# Fitting a nanobody to the terminal helix of a DUF2969 family protein

The site on this DUF2969 family protein poses a problem of mixed chemistry. Its C-terminal helix presents nonpolar side chains among amides and acids, with basic residues on the neighboring strand and loops. A binder has to cover the greasy surface without leaving polar groups cut off from water and short of partners.

Target sequence: MSKKNKAVEVDIIETDRHKGDQVDLEVKVKKKTIGQIQKKPGQNQVSALMSSGKKRQVKSVDEAIQAIIAEYNLHDL

Starting nanobody (VHH): QLQLVESGGGLVQAGGSMRLSCAASRNINLVAMGWHRQAPGKQRELVAKIVIEETEYADSVKGRFTISRDNTKNTVYLQMNSLKVEDTAVYYCAAKRVYEPVPYWGQGTQVTVSS

Here is the predicted structure of the unmutated complex.
């Protein structure tokens, strides 16, 4: 029986613009904002603002979270 | 658990080229991947790293080395051109998965550049 890598704590914080069908979230790791996620009502795509400043369109909030963290992980590599 | 297996190392003359491969045991989409190297008596140093669309290189290899990935083969490559004797080292593949704080490392592959 062995332990796996422990998960990094990720905080997903709703901003004041997160309301109704509008998605507006901040992604934090170790209390540091590393990206933002936005989806306007009626849109299929979710916009992920990466820590690099680049935007990526993805198909879900979960995918946006993972992309933001993946790019952040480059710093620790 | 993620396993990384490097291959492609060996002996090459200065000015030559060599391509290293790092095969991952699992999907590497959204996995930060990189190459480090360690010469005898020196600390391990970054060579190149890649995630999604972002790449970074050590200054000593810019313009000579190219990191790339093939997600369908779960493989990361390091193309090394214009090799120099100072590029001689053990080259290690590294990977950091999204929610895991500790990177995975391969066993290393020796690159020896002779003059």
């Amino acid at each position: 029986m062995s332990k796996k890598n422990k998960a990094v704590e990720v905080d997903i914080i709703e901003t004041d613009r997160h309301k109704g069908d509008q998605v507006d979230l901040e992604v934090k790791v170790k209390k540091k904002t590393i990206g933002q996620i936005q989806k306007k009502p009626g849109q299929n795509q979710v916009s992920a603002l990466m820590s690099s400043g680049k935007k990526r369109q993805v198909k879900s909030v979960d995918e946006a979270i993972q992309a933001i963290i993946a790019e952040y992980n480059l710093h620790d590599l | 658990q993620l396993q990384l297996v490097e291959s492609g190392g060996g002996l090459v003359q200065a000015g030559g080229s060599m391509r290293l491969s790092c095969a991952a045991s699992r999907n590497i989409n959204l996995v930060a991947m990189g190459w480090h190297r360690q010469a005898p008596g020196k600390q391990r140093e970054l060579v190149a790293k890649i995630v999604i669309e972002e790449t970074e290189y050590a200054d000593s290899v810019k313009g000579r080395f190219t990191i790339s990935r093939d997600n369908t083969k779960n493989t990361v490559y390091l193309q090394m051109n214009s090799l120099k004797v100072e590029d001689t080292a053990v080259y290690y593949c590294a990977a950091k998965r999204v929610y895991e704080p500790v990177p995975y490392w391969g066993q290393g592959t020796q690159v020896t550049v002779s003059s």

The structures and binding effects described here all come from computation, and none has been measured. Residues are numbered sequentially along each chain, not by an antibody scheme.

At the start, the binder's CDR1 rests on the helix, CDR2 spans the helix and target K54 and R56, and CDR3 reaches from the helix to the target's N-terminal segment. Each candidate makes one substitution in the baseline, the best design so far, and is compared with it.

## P to G at position 103

Binder P103, in CDR3, only grazes L77, the target's terminal residue. With glycine here, the candidate ranks far worse and has no reliable predicted pose. Since there is little contact to lose, proline may matter because its ring restrains the loop's backbone, which glycine leaves flexible.

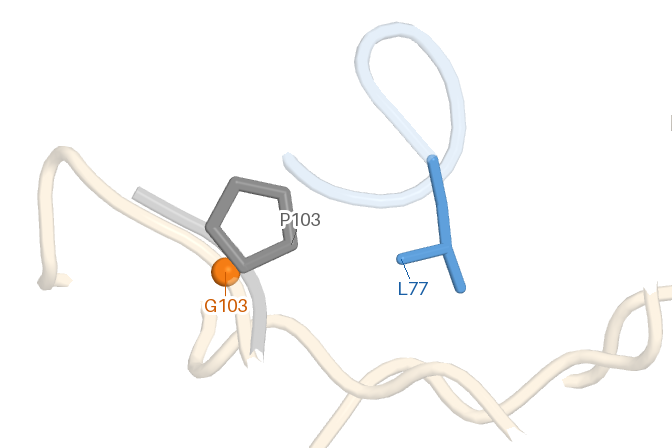
P to G at position 103, overlaid on the baseline pose, with the old side chain gray, the new residue orange and target L77 blue. Here and below, any dashes link polar atoms that lie close in one sampled model; a bond that most other predictions lack is treated as absent in the text.

## R to A at position 97

Binder R97, in CDR3, hydrogen-bonds to target N73 through its backbone. Alanine is expected to help, and this candidate becomes the baseline.

A97 keeps that bond, while binder K96 gains a hydrogen bond to target N73, and binder K96 and P103 settle against target L77. Removing a long, charged side chain with no partner on the target probably lets its neighbors fit more closely.

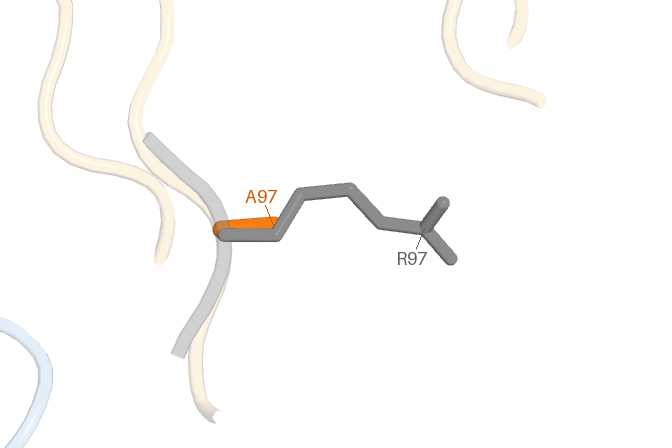
R to A at position 97, with no target residue near enough to draw.

## V to Y at position 98

In CDR3, binder V98 lies against Q66, I69 and A70 of the target helix. Predicted affinity falls sharply with tyrosine.

Y98 meets target V10, I69 and Y72 and makes a backbone hydrogen bond to N73, but binder I52 trades target R56 and A67 for A70. The ring seems to fit only by displacing the binder, at a cost to CDR2.

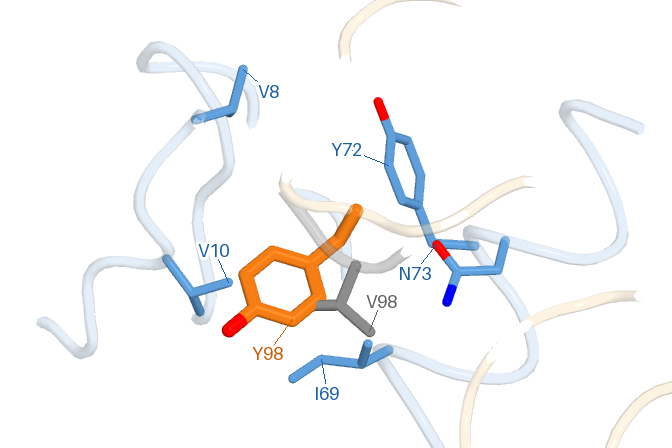
V to Y at position 98 near target V10, I69, Y72 and N73, with the old binder overlaid on the new pose.

## A to R at position 32

The methyl group of binder A32, in CDR1, sits against target N73 and L74. Arginine is expected to hurt badly, and the complex cannot be placed with confidence. There is probably too little room beside the helix for a long side chain whose charge needs water or a partner.

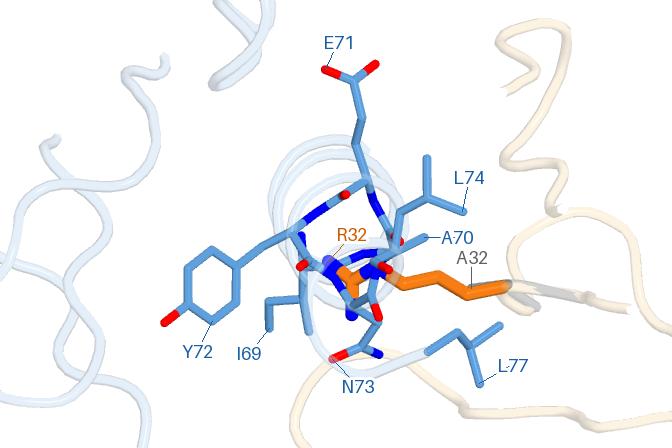
A to R at position 32, overlaid on the baseline pose beside target A70, N73, L74 and L77.

## K to E at position 96

Binder K96, in CDR3, forms a salt bridge with target D76, hydrogen-bonds to N73 and touches L77. The glutamate candidate ranks far worse, with no dependable binding geometry. Reversing the charge likely turns attraction to target D76 into repulsion.

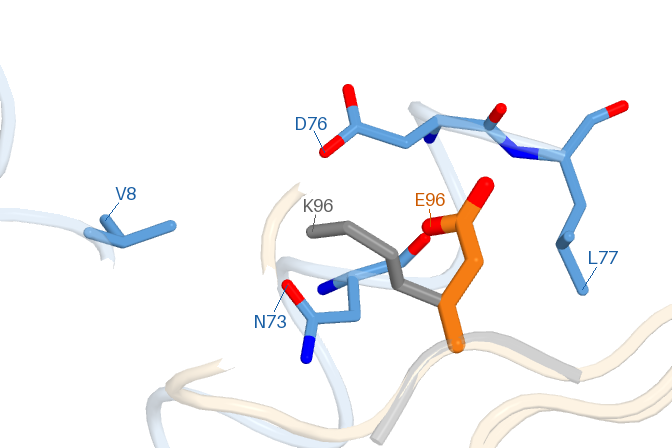
K to E at position 96, overlaid on the baseline pose near target N73, D76 and L77.

## I to V at position 52

Binder I52, in CDR2, leans on target R56 and A67. Valine is one carbon smaller, and predicted affinity falls.

V52 scarcely reaches target R56. The salt bridge from binder E53 to that arginine disappears, as does the backbone bond between binder Y99 and target V8. Isoleucine's extra reach may steady the wider interface.

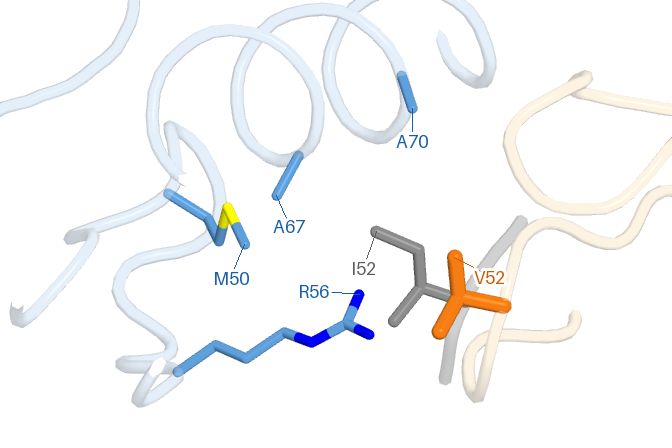
I to V at position 52, with target M50, R56, A67 and A70.

## E to D at position 54

Binder E54, in CDR2, forms a salt bridge with target K54 while lying against the like-charged target E71. Aspartate ranks about the same, so the baseline keeps glutamate.

D54 pairs with both target K54 and R56 but remains near E71. Either acid appears adequate, and an added salt bridge need not bring a net gain.

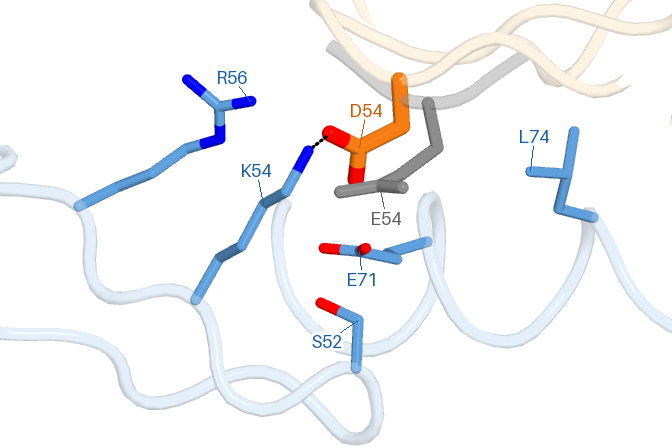
E to D at position 54, with target K54, R56 and E71.

## Y to T at position 99

Binder Y99, in CDR3, pairs its backbone with that of target V8 and rests on target V10 and I69. Threonine is expected to hurt.

T99 only brushes target A7, V8 and K30. The pose shifts, with CDR1 gaining contacts as CDR2 loses them. The aromatic ring probably anchors the loop on a nonpolar patch that threonine cannot span.

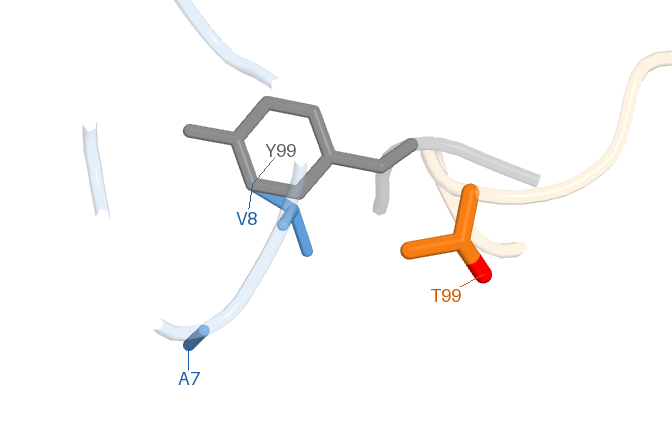
Y to T at position 99 near target A7 and V8, with the old binder overlaid on the new pose.

## Y to I at position 99

Isoleucine replaces the same tyrosine, which contacts target V8, V10 and I69. Predicted affinity falls steeply, and no trustworthy pose emerges.

Hydrophobicity alone is apparently insufficient. Isoleucine and threonine both branch near the backbone and lack a flat ring, though the contacts do not explain why isoleucine fares worse.

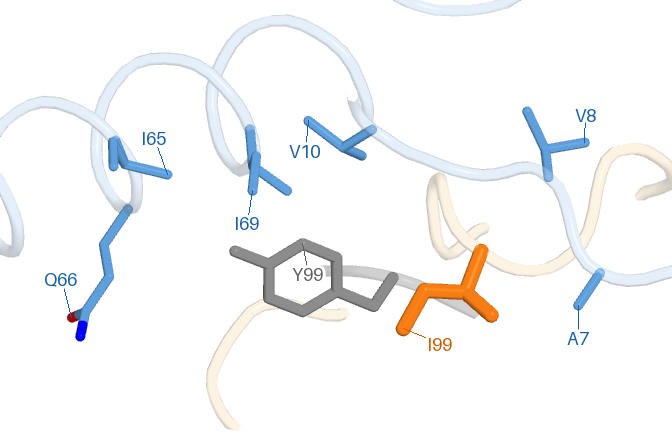
Y to I at position 99, with target V8, V10, Q66 and I69.

## A to T at position 94

At the base of CDR3, binder A94 makes marginal contact with target L77. The threonine candidate ranks worse.

T94 is just as peripheral, and binder A32 gains contact with target L77, so the interface offers no clear explanation. A branched side chain might disturb the loop's footing.

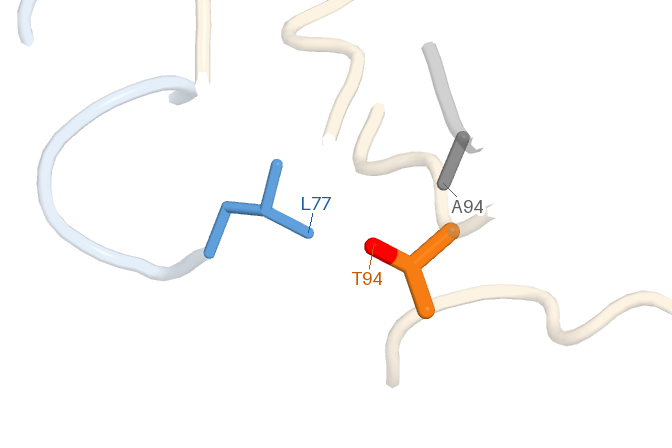
A to T at position 94, with target L77.

## I to V at position 50

Binder I50, in CDR2, only skims target L74. Shortening it to valine is expected to hurt greatly.

V50 skims the same residue, but binder V51 loses target E71 and binder I52 loses target R56 and A67, even as CDR1 gains contacts. I50 may act as an internal support that positions its neighbors.

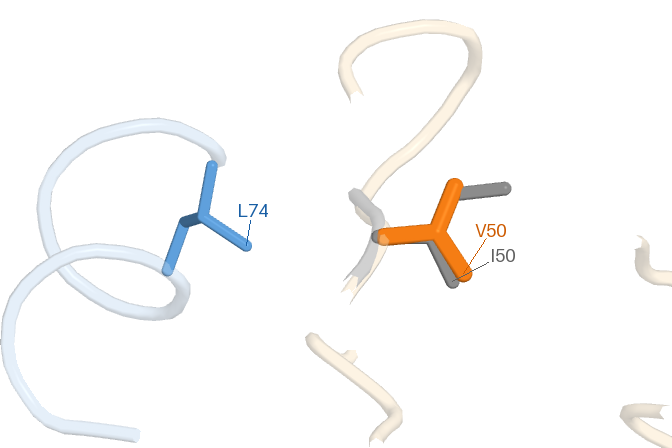
I to V at position 50 near target L74, with the old binder overlaid on the new pose.

## E to F at position 54

This substitution puts an aromatic ring in place of the binder acid that pairs with target K54 and adjoins E71. The candidate ranks far worse.

F54 touches target M50, K54 and E71 but cannot form the salt bridge, and binder V51 loses target E71. Given that aspartate is tolerated, negative charge seems more valuable here than extra nonpolar contact.

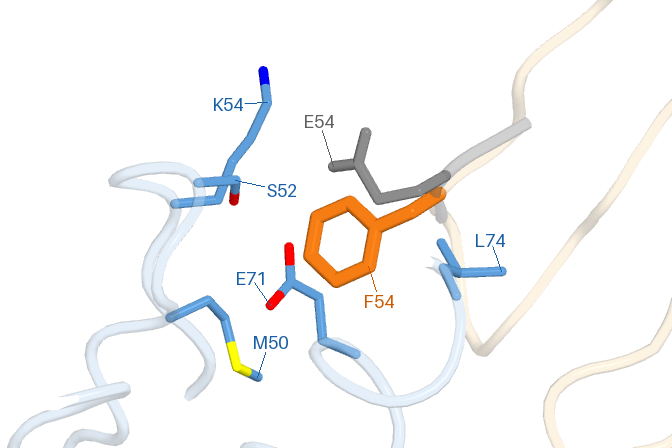
E to F at position 54, with target M50, K54 and E71.

## V to Y at position 51

Binder V51, in CDR2, nestles among target A70, E71 and L74. With tyrosine, predicted affinity falls a long way and the binder's placement becomes uncertain. The space between these helical turns likely fits a compact side chain but not a ring.

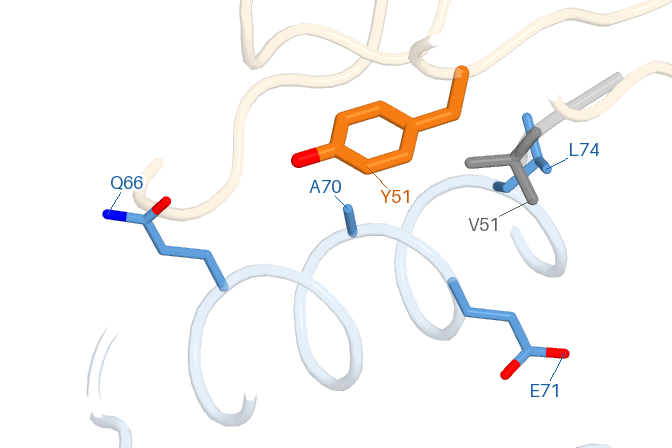
V to Y at position 51, with target Q66, A70, E71 and L74.

## P to E at position 101

Binder P101, in CDR3, rests against target K6. Predicted affinity rises with glutamate, which joins A97 in the new baseline.

E101 keeps that contact, forms a salt bridge with target K30, and hydrogen-bonds through its backbone to target N5 and the backbone of K6. Binder E100 also bonds to target N5, while binder Y99 and A32 pick up target Q66 and L77, respectively. The gain plausibly combines complementary charge with a freer backbone, which now has the amide hydrogen that proline lacks. This candidate cannot separate those effects.

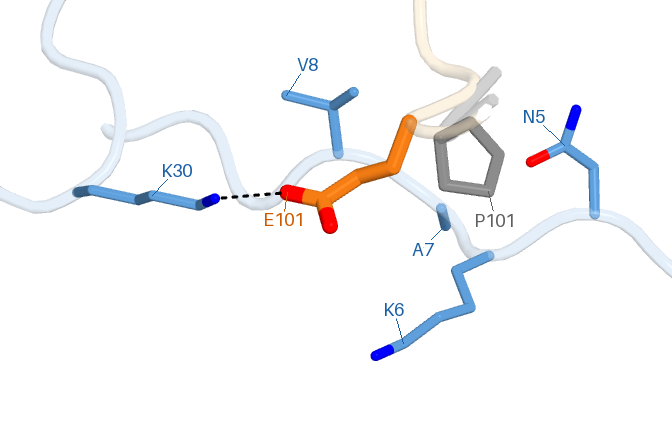
P to E at position 101, with target N5, K6 and K30.

## A to S at position 32

Binder A32 now touches target N73, L74 and L77. Serine adds a hydroxyl, and the candidate ranks worse.

S32 keeps those contacts and hydrogen-bonds to the backbone of target A70, but binder K96 loses its bond to target N73. The new bond may not repay that loss and the cost of shedding water. Together with the arginine result, this suggests a small, nonpolar niche.

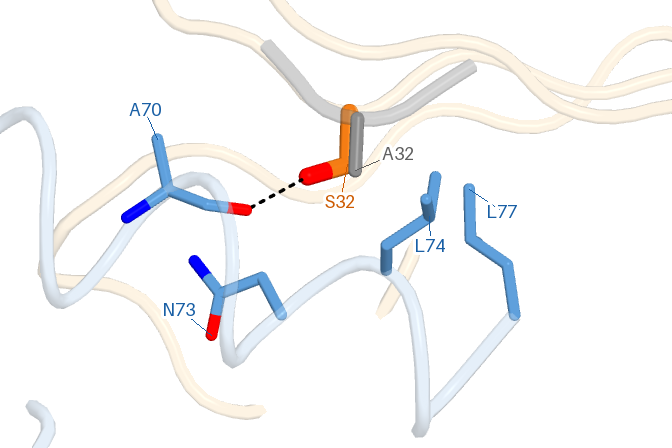
A to S at position 32, with target A70, N73, L74 and L77.

## V to G at position 98

In this baseline, binder V98 covers target Q66 and I69. Removing its side chain is expected to hurt severely.

G98 makes only a backbone hydrogen bond to target N73. Binder L30 loses target A70, and binder A32 and K49 lose, respectively, packing and a hydrogen bond with target L77. As tyrosine also ranks far worse, the position seems to need intermediate bulk.

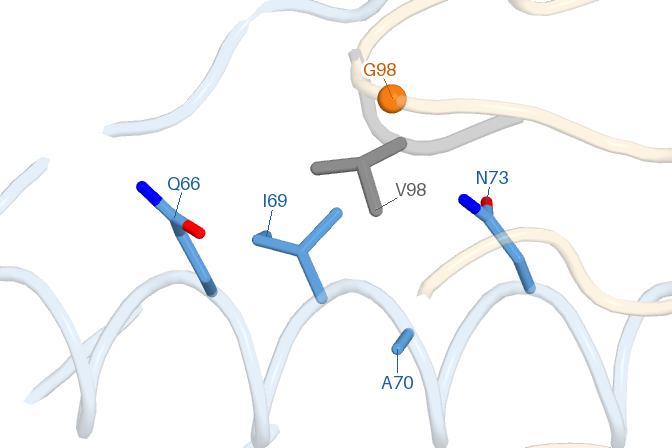
V to G at position 98, with target Q66, I69, A70 and N73.

## I to D at position 52

Aspartate brings a negative charge to where binder I52 meets target R56 and A67. Predicted affinity falls sharply.

D52 makes only glancing contact with target R56 and A70 and forms no salt bridge. Binder V51 and Y99 lose target E71 and Q66, respectively. As with valine, lost nonpolar bulk is the likely cause, and a nearby arginine does not guarantee an acid a partner.

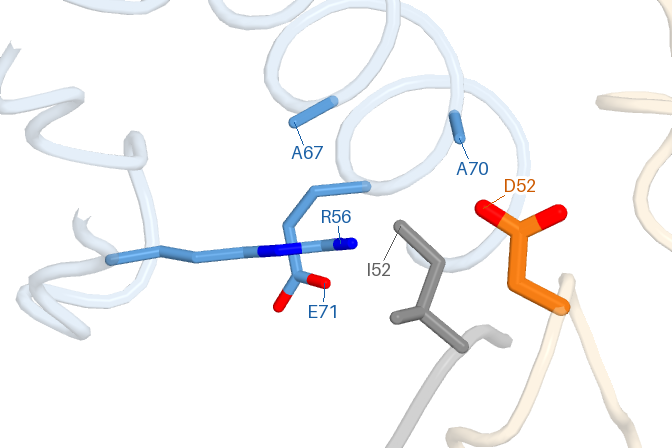
I to D at position 52, with target R56, A67, A70 and E71.

## A to I at position 95

Binder A95, near the root of CDR3, lies just within reach of target L77. Isoleucine ranks far worse and yields no convincing pose. So slight a contact explains little, but the larger side chain may crowd the nanobody's own structure.

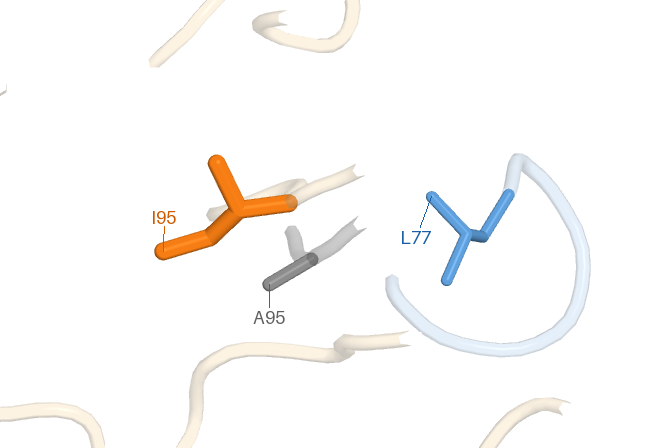
A to I at position 95, with target L77.

## P to E at position 103

Binder P103 sits at the fringe of target D76 and L77. Glutamate is expected to hurt greatly, leaving the bound arrangement unresolved. Repulsion from target D76 may contribute, but glycine also ranks far worse, so loss of proline's rigidity is the simpler shared explanation.

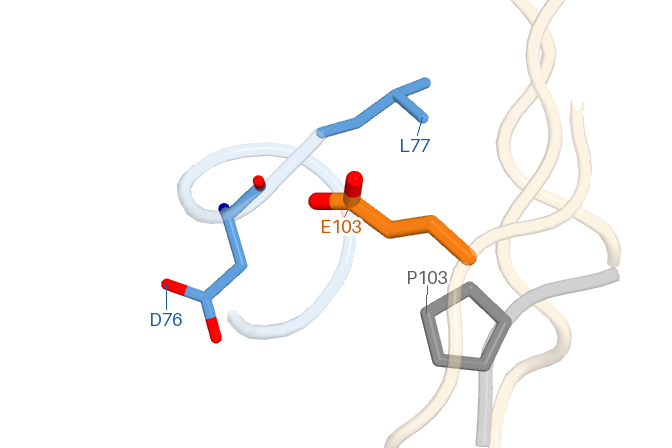
P to E at position 103, with target D76 and L77.

## What this target wants from a binder

The best design combines R to A at position 97 with P to E at position 101. It ranks far better than the starting nanobody, and its interface is predicted with confidence.

Final sequence: QLQLVESGGGLVQAGGSMRLSCAASRNINLVAMGWHRQAPGKQRELVAKIVIEETEYADSVKGRFTISRDNTKNTVYLQMNSLKVEDTAVYYCAAKAVYEEVPYWGQGTQVTVSS

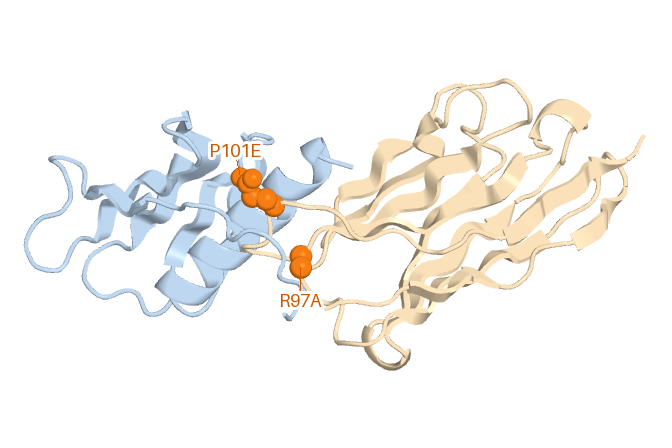
The final complex, with the target pale blue, the binder pale orange and the substituted side chains, A97 and E101, as orange spheres.

The predictions favor closely sized hydrophobic contacts along the helix: a tiny side chain at binder position 32, compact valines at 51 and 98, the longer isoleucine at 52, and tyrosine at 99 reaching target V10 and I69.

Around this core, they favor complementary charge, with binder K96 facing target D76, an acid at binder position 54 facing target K54, and binder E101 facing target K30. Backbone hydrogen bonds from binder A97, Y99 and E101 tie CDR3 to the helix and the N-terminal segment. Binder L30, K49 and E53 also contact the target, but no candidate tests them.

The predictions argue against large side chains at binder positions 32, 51 and 98, a hydroxyl at 32, trimming 52, 98 or 99, and giving up the charge pairs at 54 and 96. They also favor keeping binder I50, A94, A95 and P103, which make little contact with the target but may hold the binding loops in shape.